Design review of a minibinder against a low-complexity protein from Cyanophyceae

The starting design is a 67-residue helical minibinder that rests its first and third helices on loops of the target, a low-complexity protein from Cyanophyceae. All structures and changes in binding described here are computed, not measured in a laboratory.

Target sequence: MDAEELYRRYAALERDFSGVDLSGADLLIAEVEEYDPTQNVLSGINLSGANLTQSMLSLVNLTGANLSGANLTQADLGGCDLSNANLRGANLEMTDFTAVNLMNADLRETRMLLTRFDRADLTRANLSSALFQGVSGDDGTLFCNTIMPDGAIINDISIWVDSR

Starting design: SDLETIKRLYRETYNAIENDDEEAANRLIEEAKSILKEGTEKYPYEAAYLLTFAERFQEEKRREREQ

Predicted structure:
Amino acid sequence: MDAEELYRRYAALERDFSGVDLSGADLLIAEVEEYDPTQNVLSGINLSGANLTQSMLSLVNLTGANLSGANLTQADLGGCDLSNANLRGANLEMTDFTAVNLMNADLRETRMLLTRFDRADLTRANLSSALFQGVSGDDGTLFCNTIMPDGAIINDISIWVDSR
Amino acid sequence: SDLETIKRLYRETYNAIENDDEEAANRLIEEAKSILKEGTEKYPYEAAYLLTFAERFQEEKRREREQ
């Protein structure tokens, strides 16, 4: 399935795209002169178990989306709205969450190997039981009432940064 | 409006990068930082992403000059 078909079916009120293959898809699909954040909306979409490897989802509204069990390896979600999204059990290896809104997101049991969270908002996100290895962030990464992989709650910016 | 601002930031940032225009990128970095510092932007995650995108371009050009 390609991005244009996905948006067409979503506009026709379809919401269940579980298990679809969208690997390498460009879901931003905006021409530079026509970018409008009110138009790239896939809120509430069911992409559970979808193949989104190496896909481009930057600046897309995915509020409340179901991405549980999805494969997001090497995907770019920069500037995305994933507030209230379900990412439980997703593969986030080498996924870029730069400046992403993850407020209230369910990230339990995710695989976060070399995942980037620069300027990401993890307020009230739940990372319980995530594999949290080699993850990077910066002083703009917000942990506020965030449940960490070991179950601890963090209210302050604290992220390991590999300067090497 | 905030909507018109973010649409312009998107367009100008991508055009600056496409045209290899470091001065435009530097100006856009400062504008995005100013918008985010005020804390009232309706599209803060989009602005932060564009800021980061422009900063990565600036860093890449700096590294190229040092090689």
């Amino acid at each position: 399935m390609d991005a244009e078909e996905l948006y067409r079916r979503y506009a026709a009120l379809e919401r269940d795209f579980s298990g679809v293959d969208l690997s390498g898809a460009d879901l931003l699909i905006a021409e530079v002169e026509e970018y409008d954040p009110t138009q790239n909306v896939l809120s509430g979409i069911n992409l559970s178990g979808a193949n989104l490897t190496q896909s481009m989802l930057s600046l897309v509204n995915l509020t409340g989306a179901n991405l549980s069990g999805a494969n997001l390896t090497q995907a770019d979600l920069g500037g995305c709205d994933l507030s209230n999204a379900n990412l439980r059990g997703a593969n986030l290896e080498m996924t870029d969450f730069t400046a992403v809104n993850l407020m209230n997101a369910d990230l339990r049991e995710t695989r976060m190997l070399l995942t980037r969270f620069d300027r990401a908002d993890l307020t009230r996100a739940n990372l319980s039981s995530a594999l949290f290895q080699g993850v990077s962030g910066d002083d703009g990464t917000l942990f506020c009432n965030t449940i960490m992989p070991d179950g601890a709650i963090i209210n302050d910016i604290s992220i390991w940064v590999d300067s090497r | 409006s905030d909507l018109e601002t973010i649409k312009r930031l998107y367009r100008e940032t991508y055009n600056a990068i496409e045209n290899d225009d470091e001065e435009a990128a530097n100006r856009l970095i400062e504008e995005a930082k100013s918008i985010l510092k005020e804390g009232t932007e309706k599209y803060p995650y989009e602005a932060a992403y564009l800021l980061t995108f422009a900063e990565r371009f600036q860093e890449e050009k700096r590294r190229e000059r040092e090689q």

On helix 1, binder Leu3, Ile6, Lys7, Tyr10, Arg11 and Tyr14 lie along the target stretch from Val32 to Pro37. On helix 3, binder Glu46 and Tyr49 meet target Leu59, while binder Thr52, Glu55 and Arg56 face a polar patch around target Asp96, Thr98 and Arg119. Each step makes a swap in the working design, the best binder so far.

The first step, p.Tyr10Phe, removes the hydroxyl from a ring lying against target Leu28, Val32, Tyr35 and Leu59. Predicted binding is much weaker. Phenylalanine loses target Leu28, and binder Glu46 and Tyr49 lose target Leu59 and Ser58, respectively. The hydroxyl may help seat both helices.

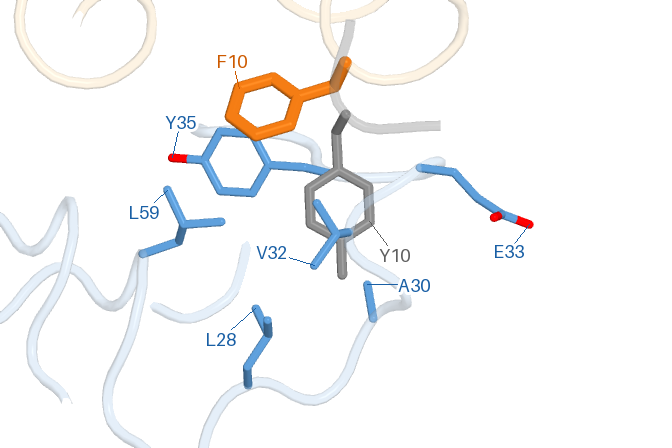
The swap p.Tyr10Phe, with the old side chain gray, the new one orange and target residues including Leu28, Val32, Tyr35 and Leu59 blue. These views use one predicted model apiece and draw its polar contacts as dashes; the text counts only contacts that most of the models share.

Next, p.Glu55Trp replaces a glutamate that forms a salt bridge with target Arg119. The modelled interaction gets far weaker. Tryptophan finds no lasting partner, which suggests that aromatic bulk cannot replace the charge pair.

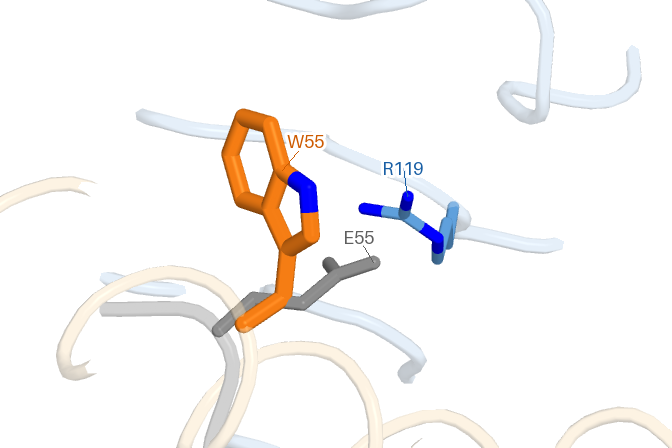
The swap p.Glu55Trp beside target Arg119.

With p.Lys7Ala, the binder gives up a lysine that leans on target Asp36 and pairs with its charge. Predicted binding weakens sharply. Alanine holds no contact, probably because it is too short to reach the target.

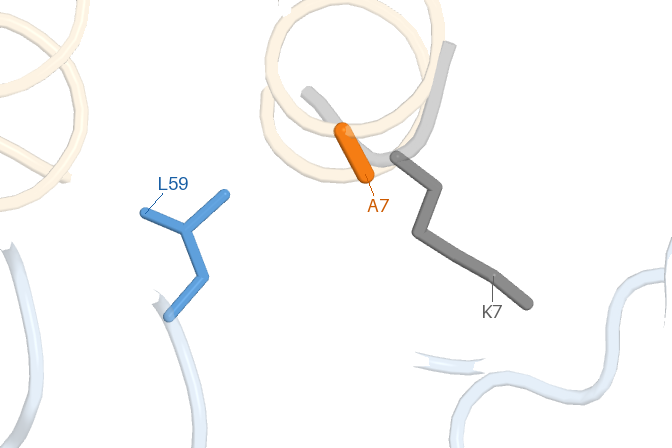
The swap p.Lys7Ala near target Leu59, with the old binder overlaid on the new pose.

The swap p.Lys7Tyr puts a ring in place of that same partner of target Asp36. The modelled interaction gets weaker. Tyrosine lies against target Leu28, Ala30, Gln39, Asn40 and Leu59, packing that may only partly repay the lost positive charge.

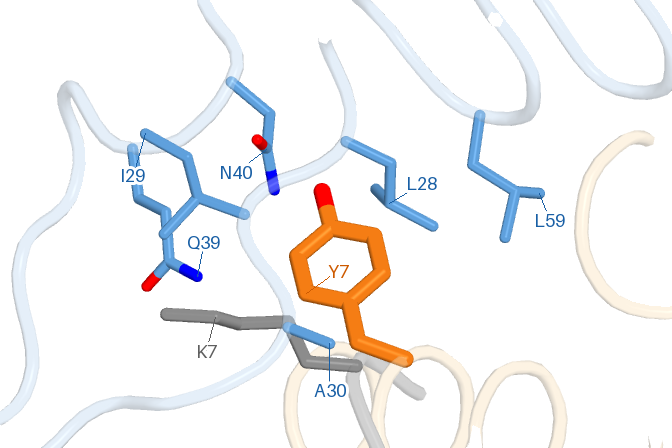
The swap p.Lys7Tyr among target Leu28, Ala30, Gln39, Asn40 and Leu59, with the old binder overlaid on the new pose.

On helix 3, p.Arg56Ala removes an arginine that forms a salt bridge with target Asp96, hydrogen-bonds to target Thr98 and sits against the like-charged target Arg116. Predicted binding is weaker. Alanine keeps none of these contacts, so the arginine's polar bonds seem to outweigh any repulsion.

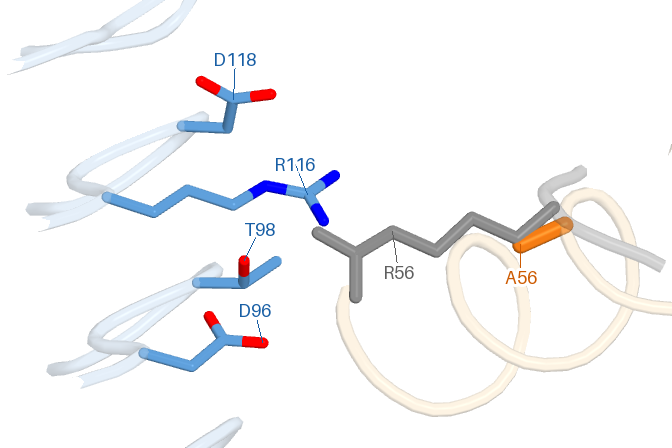
The swap p.Arg56Ala with target Asp96, Thr98, Arg116 and Asp118.

Still on the starting design, p.Glu4Asn neutralizes a helix 1 residue with no consistent target contact. The modelled interaction gets stronger, and the swap joins the working design. Asparagine only grazes target Val32 and Tyr35, while binder Lys7 gains contact with target Asn40. Removing a negative charge near this acidic target loop plausibly lets helix 1 settle differently.

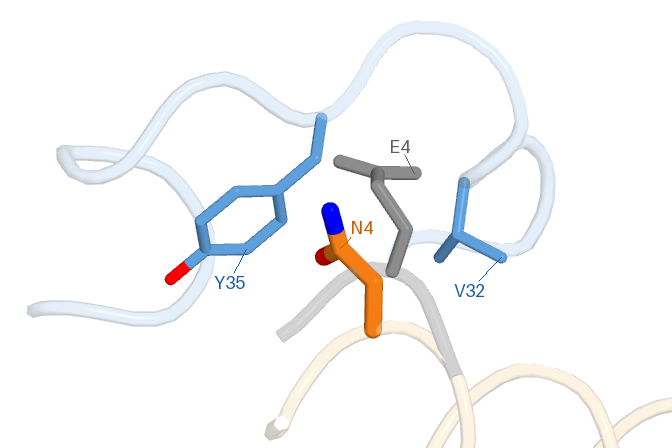
The swap p.Glu4Asn near target Val32 and Tyr35, with the old binder overlaid on the new pose.

The swap p.Leu3Ala shortens a leucine that touched target Pro37 at the start but has no regular partner in the working design. Predicted binding is weaker. Alanine has no partner either, and binder Lys7 loses a hydrogen bond to target Asn40, hinting at an indirect effect on helix placement.

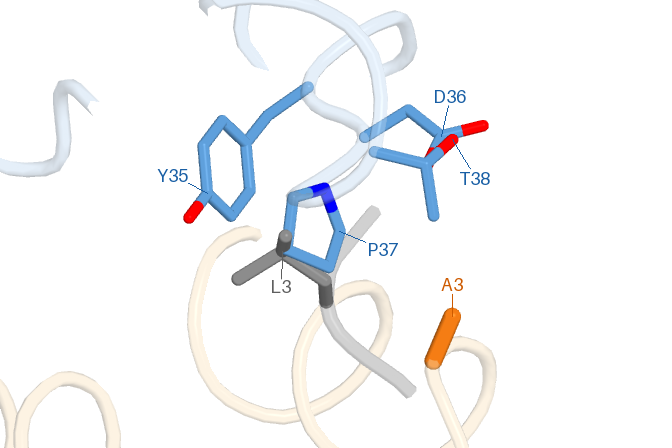
The swap p.Leu3Ala alongside target Tyr35, Asp36, Pro37 and Thr38.

In p.Glu46Asp, a side chain resting on target Leu59 keeps its charge but loses a methylene group. The modelled interaction becomes much weaker. No reliable bound arrangement emerges, so new contacts cannot be read. Glutamate's extra reach may matter, as may its greater preference for helices.

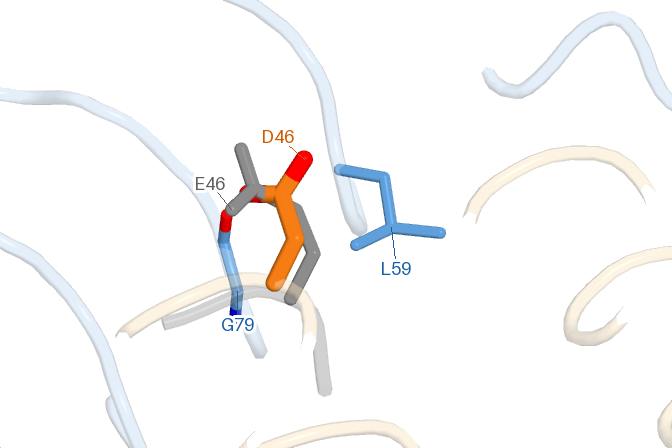
The swap p.Glu46Asp with target Leu59 and Gly79.

The step p.Lys7Arg changes a lysine that now touches target Leu28, Asn40 and Leu59 and hydrogen-bonds to that asparagine. Predicted binding is stronger, and the working design carries p.Glu4Asn + p.Lys7Arg forward. Arginine keeps the same neighbours but bonds to the backbone of target Leu59, which its longer reach and branched hydrogen-bonding tip probably allow. The gain comes even though binder Arg56 loses its salt bridge with target Asp96.

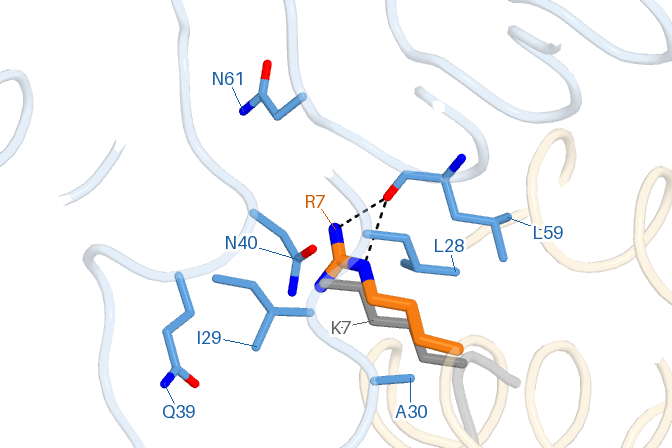
The swap p.Lys7Arg among target residues including Leu28, Asn40, Leu59 and Asn61.

Farther along helix 1, p.Asn19Asp adds a charge at a position away from the target. Predicted binding is essentially unchanged, and the swap is not kept. Aspartate also stays clear of the interface, and binder Arg56 regains target Asp96 without evident benefit.

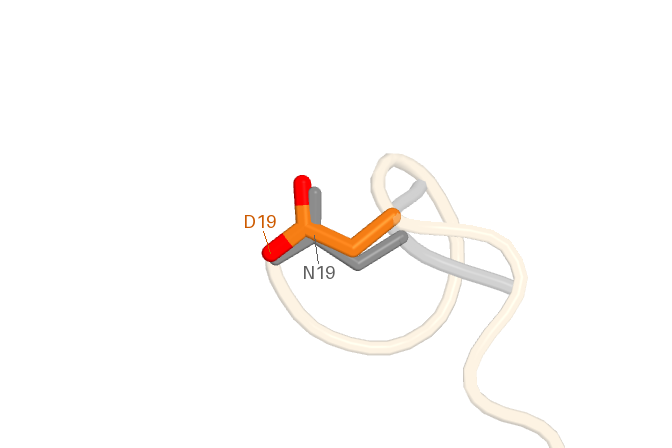
The swap p.Asn19Asp, with no target residue near enough to draw.

The swap p.Phe53Val shrinks a helix 3 residue that has no sustained contact with the target. The modelled interaction weakens. Valine has none either, so contacts do not explain the result; the ring may support the binder's own fold.

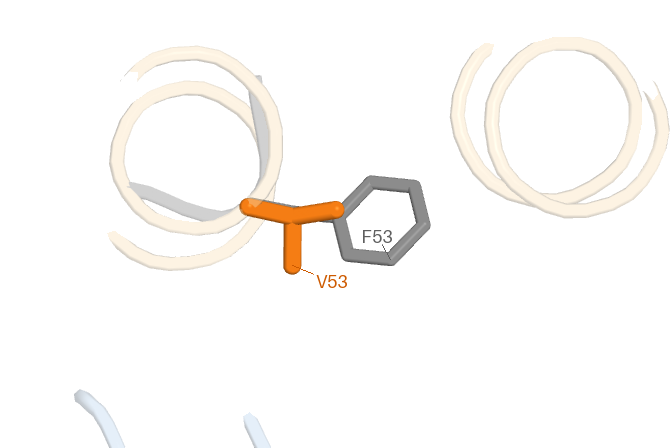
The swap p.Phe53Val, with no target residue within drawing range.

With p.Arg8Ala, helix 1 loses an arginine that only brushes target Ala30. Weaker predicted binding follows. Alanine brushes the same residue, and binder Arg56 regains target Asp96. Neither accounts for the drop, though lost long-range attraction to the acidic target might.

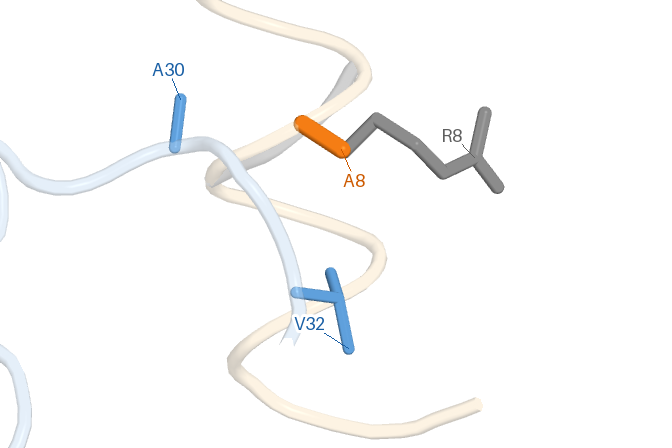
The swap p.Arg8Ala near target Ala30 and Val32.

The step p.Glu55Lys reverses the charge on the salt-bridge partner of target Arg119. The modelled interaction gets far weaker. Lysine makes no stable contact and the binder shifts, with its Tyr10 losing a hydrogen bond to target Asp76 and its Arg11 no longer lying against target Leu28. Taken with the tryptophan result, this points to the salt bridge as an anchor.

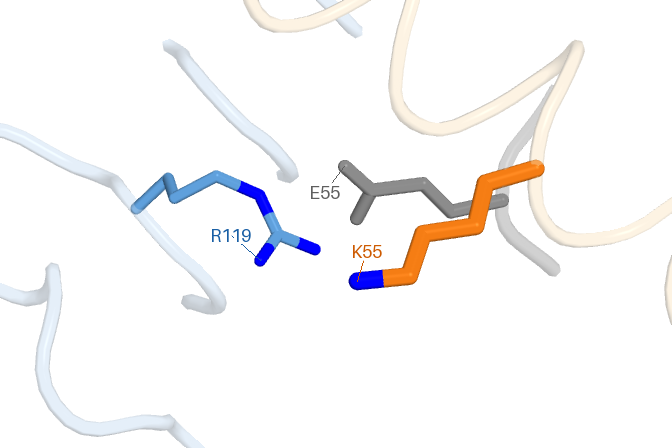
The swap p.Glu55Lys beside target Arg119.

On helix 2, p.Ala32Ser adds a hydroxyl to a residue outside the interface. Predicted binding holds level, and the working design keeps alanine. Serine does not reach the target either, the likely reason it matters so little.

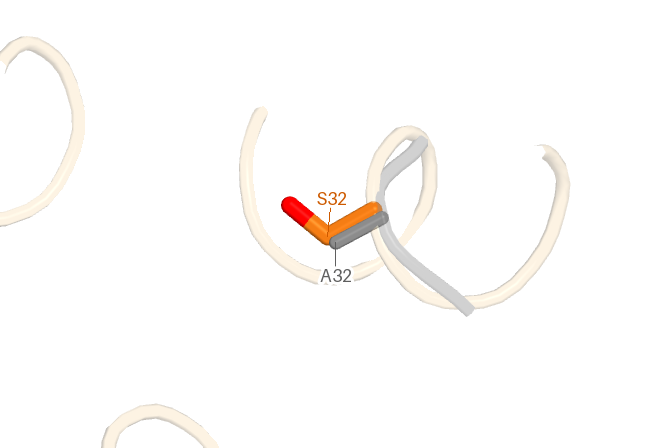
The swap p.Ala32Ser, with no target residue close enough to show.

The swap p.Asn4Ala trims the asparagine introduced earlier, which now rests against target Val32. The modelled interaction stays about the same, and asparagine remains. Alanine just skims that valine, while binder Arg56 regains target Asp96. The earlier gain therefore probably owes more to removing glutamate than to adding an amide.

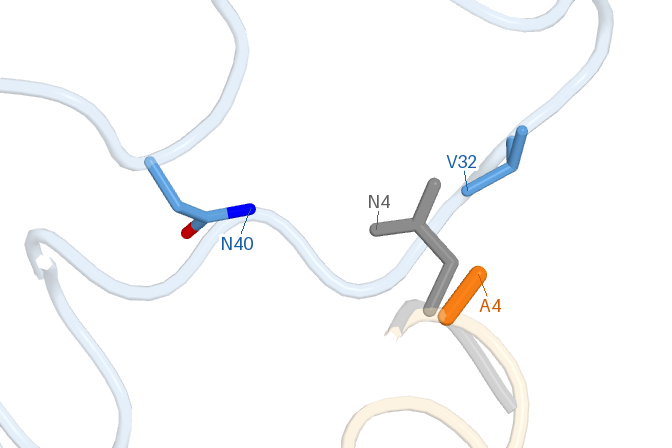
The swap p.Asn4Ala near target Val32 and Asn40.

In p.Thr52Ile, the outgoing threonine touches target Thr98 and Arg119 and hydrogen-bonds to the latter. Predicted binding hardly moves, so threonine stays. Isoleucine keeps the packing without the bond, and binder Arg56 again pairs with target Asp96. Either shape matters more than the hydroxyl here, or the restored pair may offset its loss.

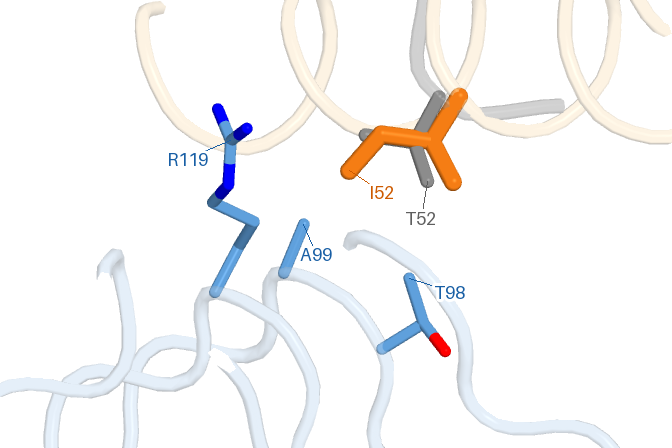
The swap p.Thr52Ile with target Thr98, Ala99 and Arg119.

The step p.Tyr10Val replaces a tyrosine that now lies on target Leu28, Ser58 and Leu59 and hydrogen-bonds to target Asp76. Predicted binding is far weaker. Valine retains only target Leu59, and new contacts from binder Tyr49 to target Ser58 and binder Arg56 to target Asp96 do not compensate. Given the phenylalanine result, this position appears to need both ring and hydroxyl.

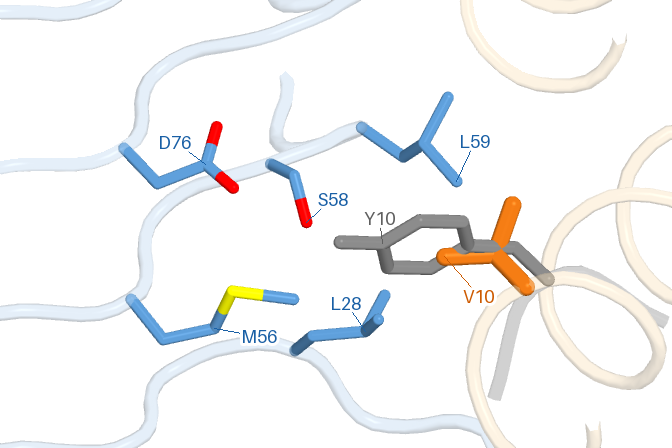
The swap p.Tyr10Val among target Leu28, Met56, Ser58, Leu59 and Asp76.

The best design overall is p.Glu4Asn + p.Lys7Arg, with a confidently modelled interface and far stronger predicted binding than the start.

Final design: SDLNTIRRLYRETYNAIENDDEEAANRLIEEAKSILKEGTEKYPYEAAYLLTFAERFQEEKRREREQ

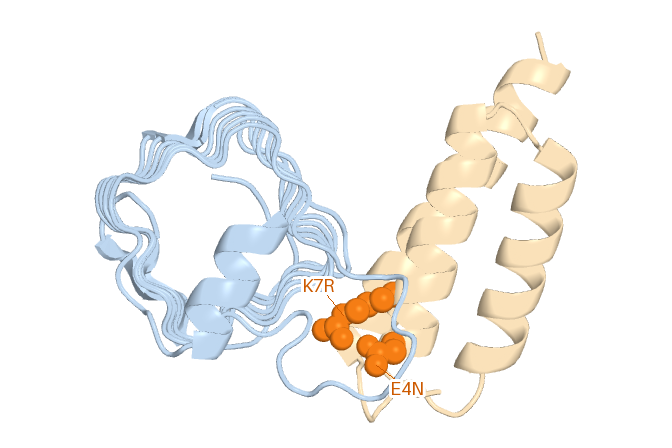
The final complex, with the target pale blue, the binder pale orange and the side chains of p.Glu4Asn + p.Lys7Arg as orange spheres.

The predictions favor a binder that covers target Leu28 and Leu59 with long side chains ending in polar groups. Binder position 7 does best with arginine, which reaches the target backbone, and position 10 with tyrosine, which bonds to target Asp76. Position 46 prefers glutamate to aspartate. Binder Arg11, Tyr45 and Tyr49 also engage target Asp26, Asp121 and Asp76, respectively, although no swap tests them.

At the charged patch, the predictions favor binder Glu55 opposite target Arg119, and binder Arg56 bonding to target Thr98 and Asp118. Binder position 52 accepts threonine or isoleucine, and position 4 suits a neutral residue such as asparagine or alanine. They argue against glutamate at binder position 4, losing the positive charge at 7 or the negative charge at 55, and paring down Tyr10. They also favor keeping binder Leu3, Arg8 and Phe53, where smaller side chains weaken predicted binding despite little or no direct contact with the target.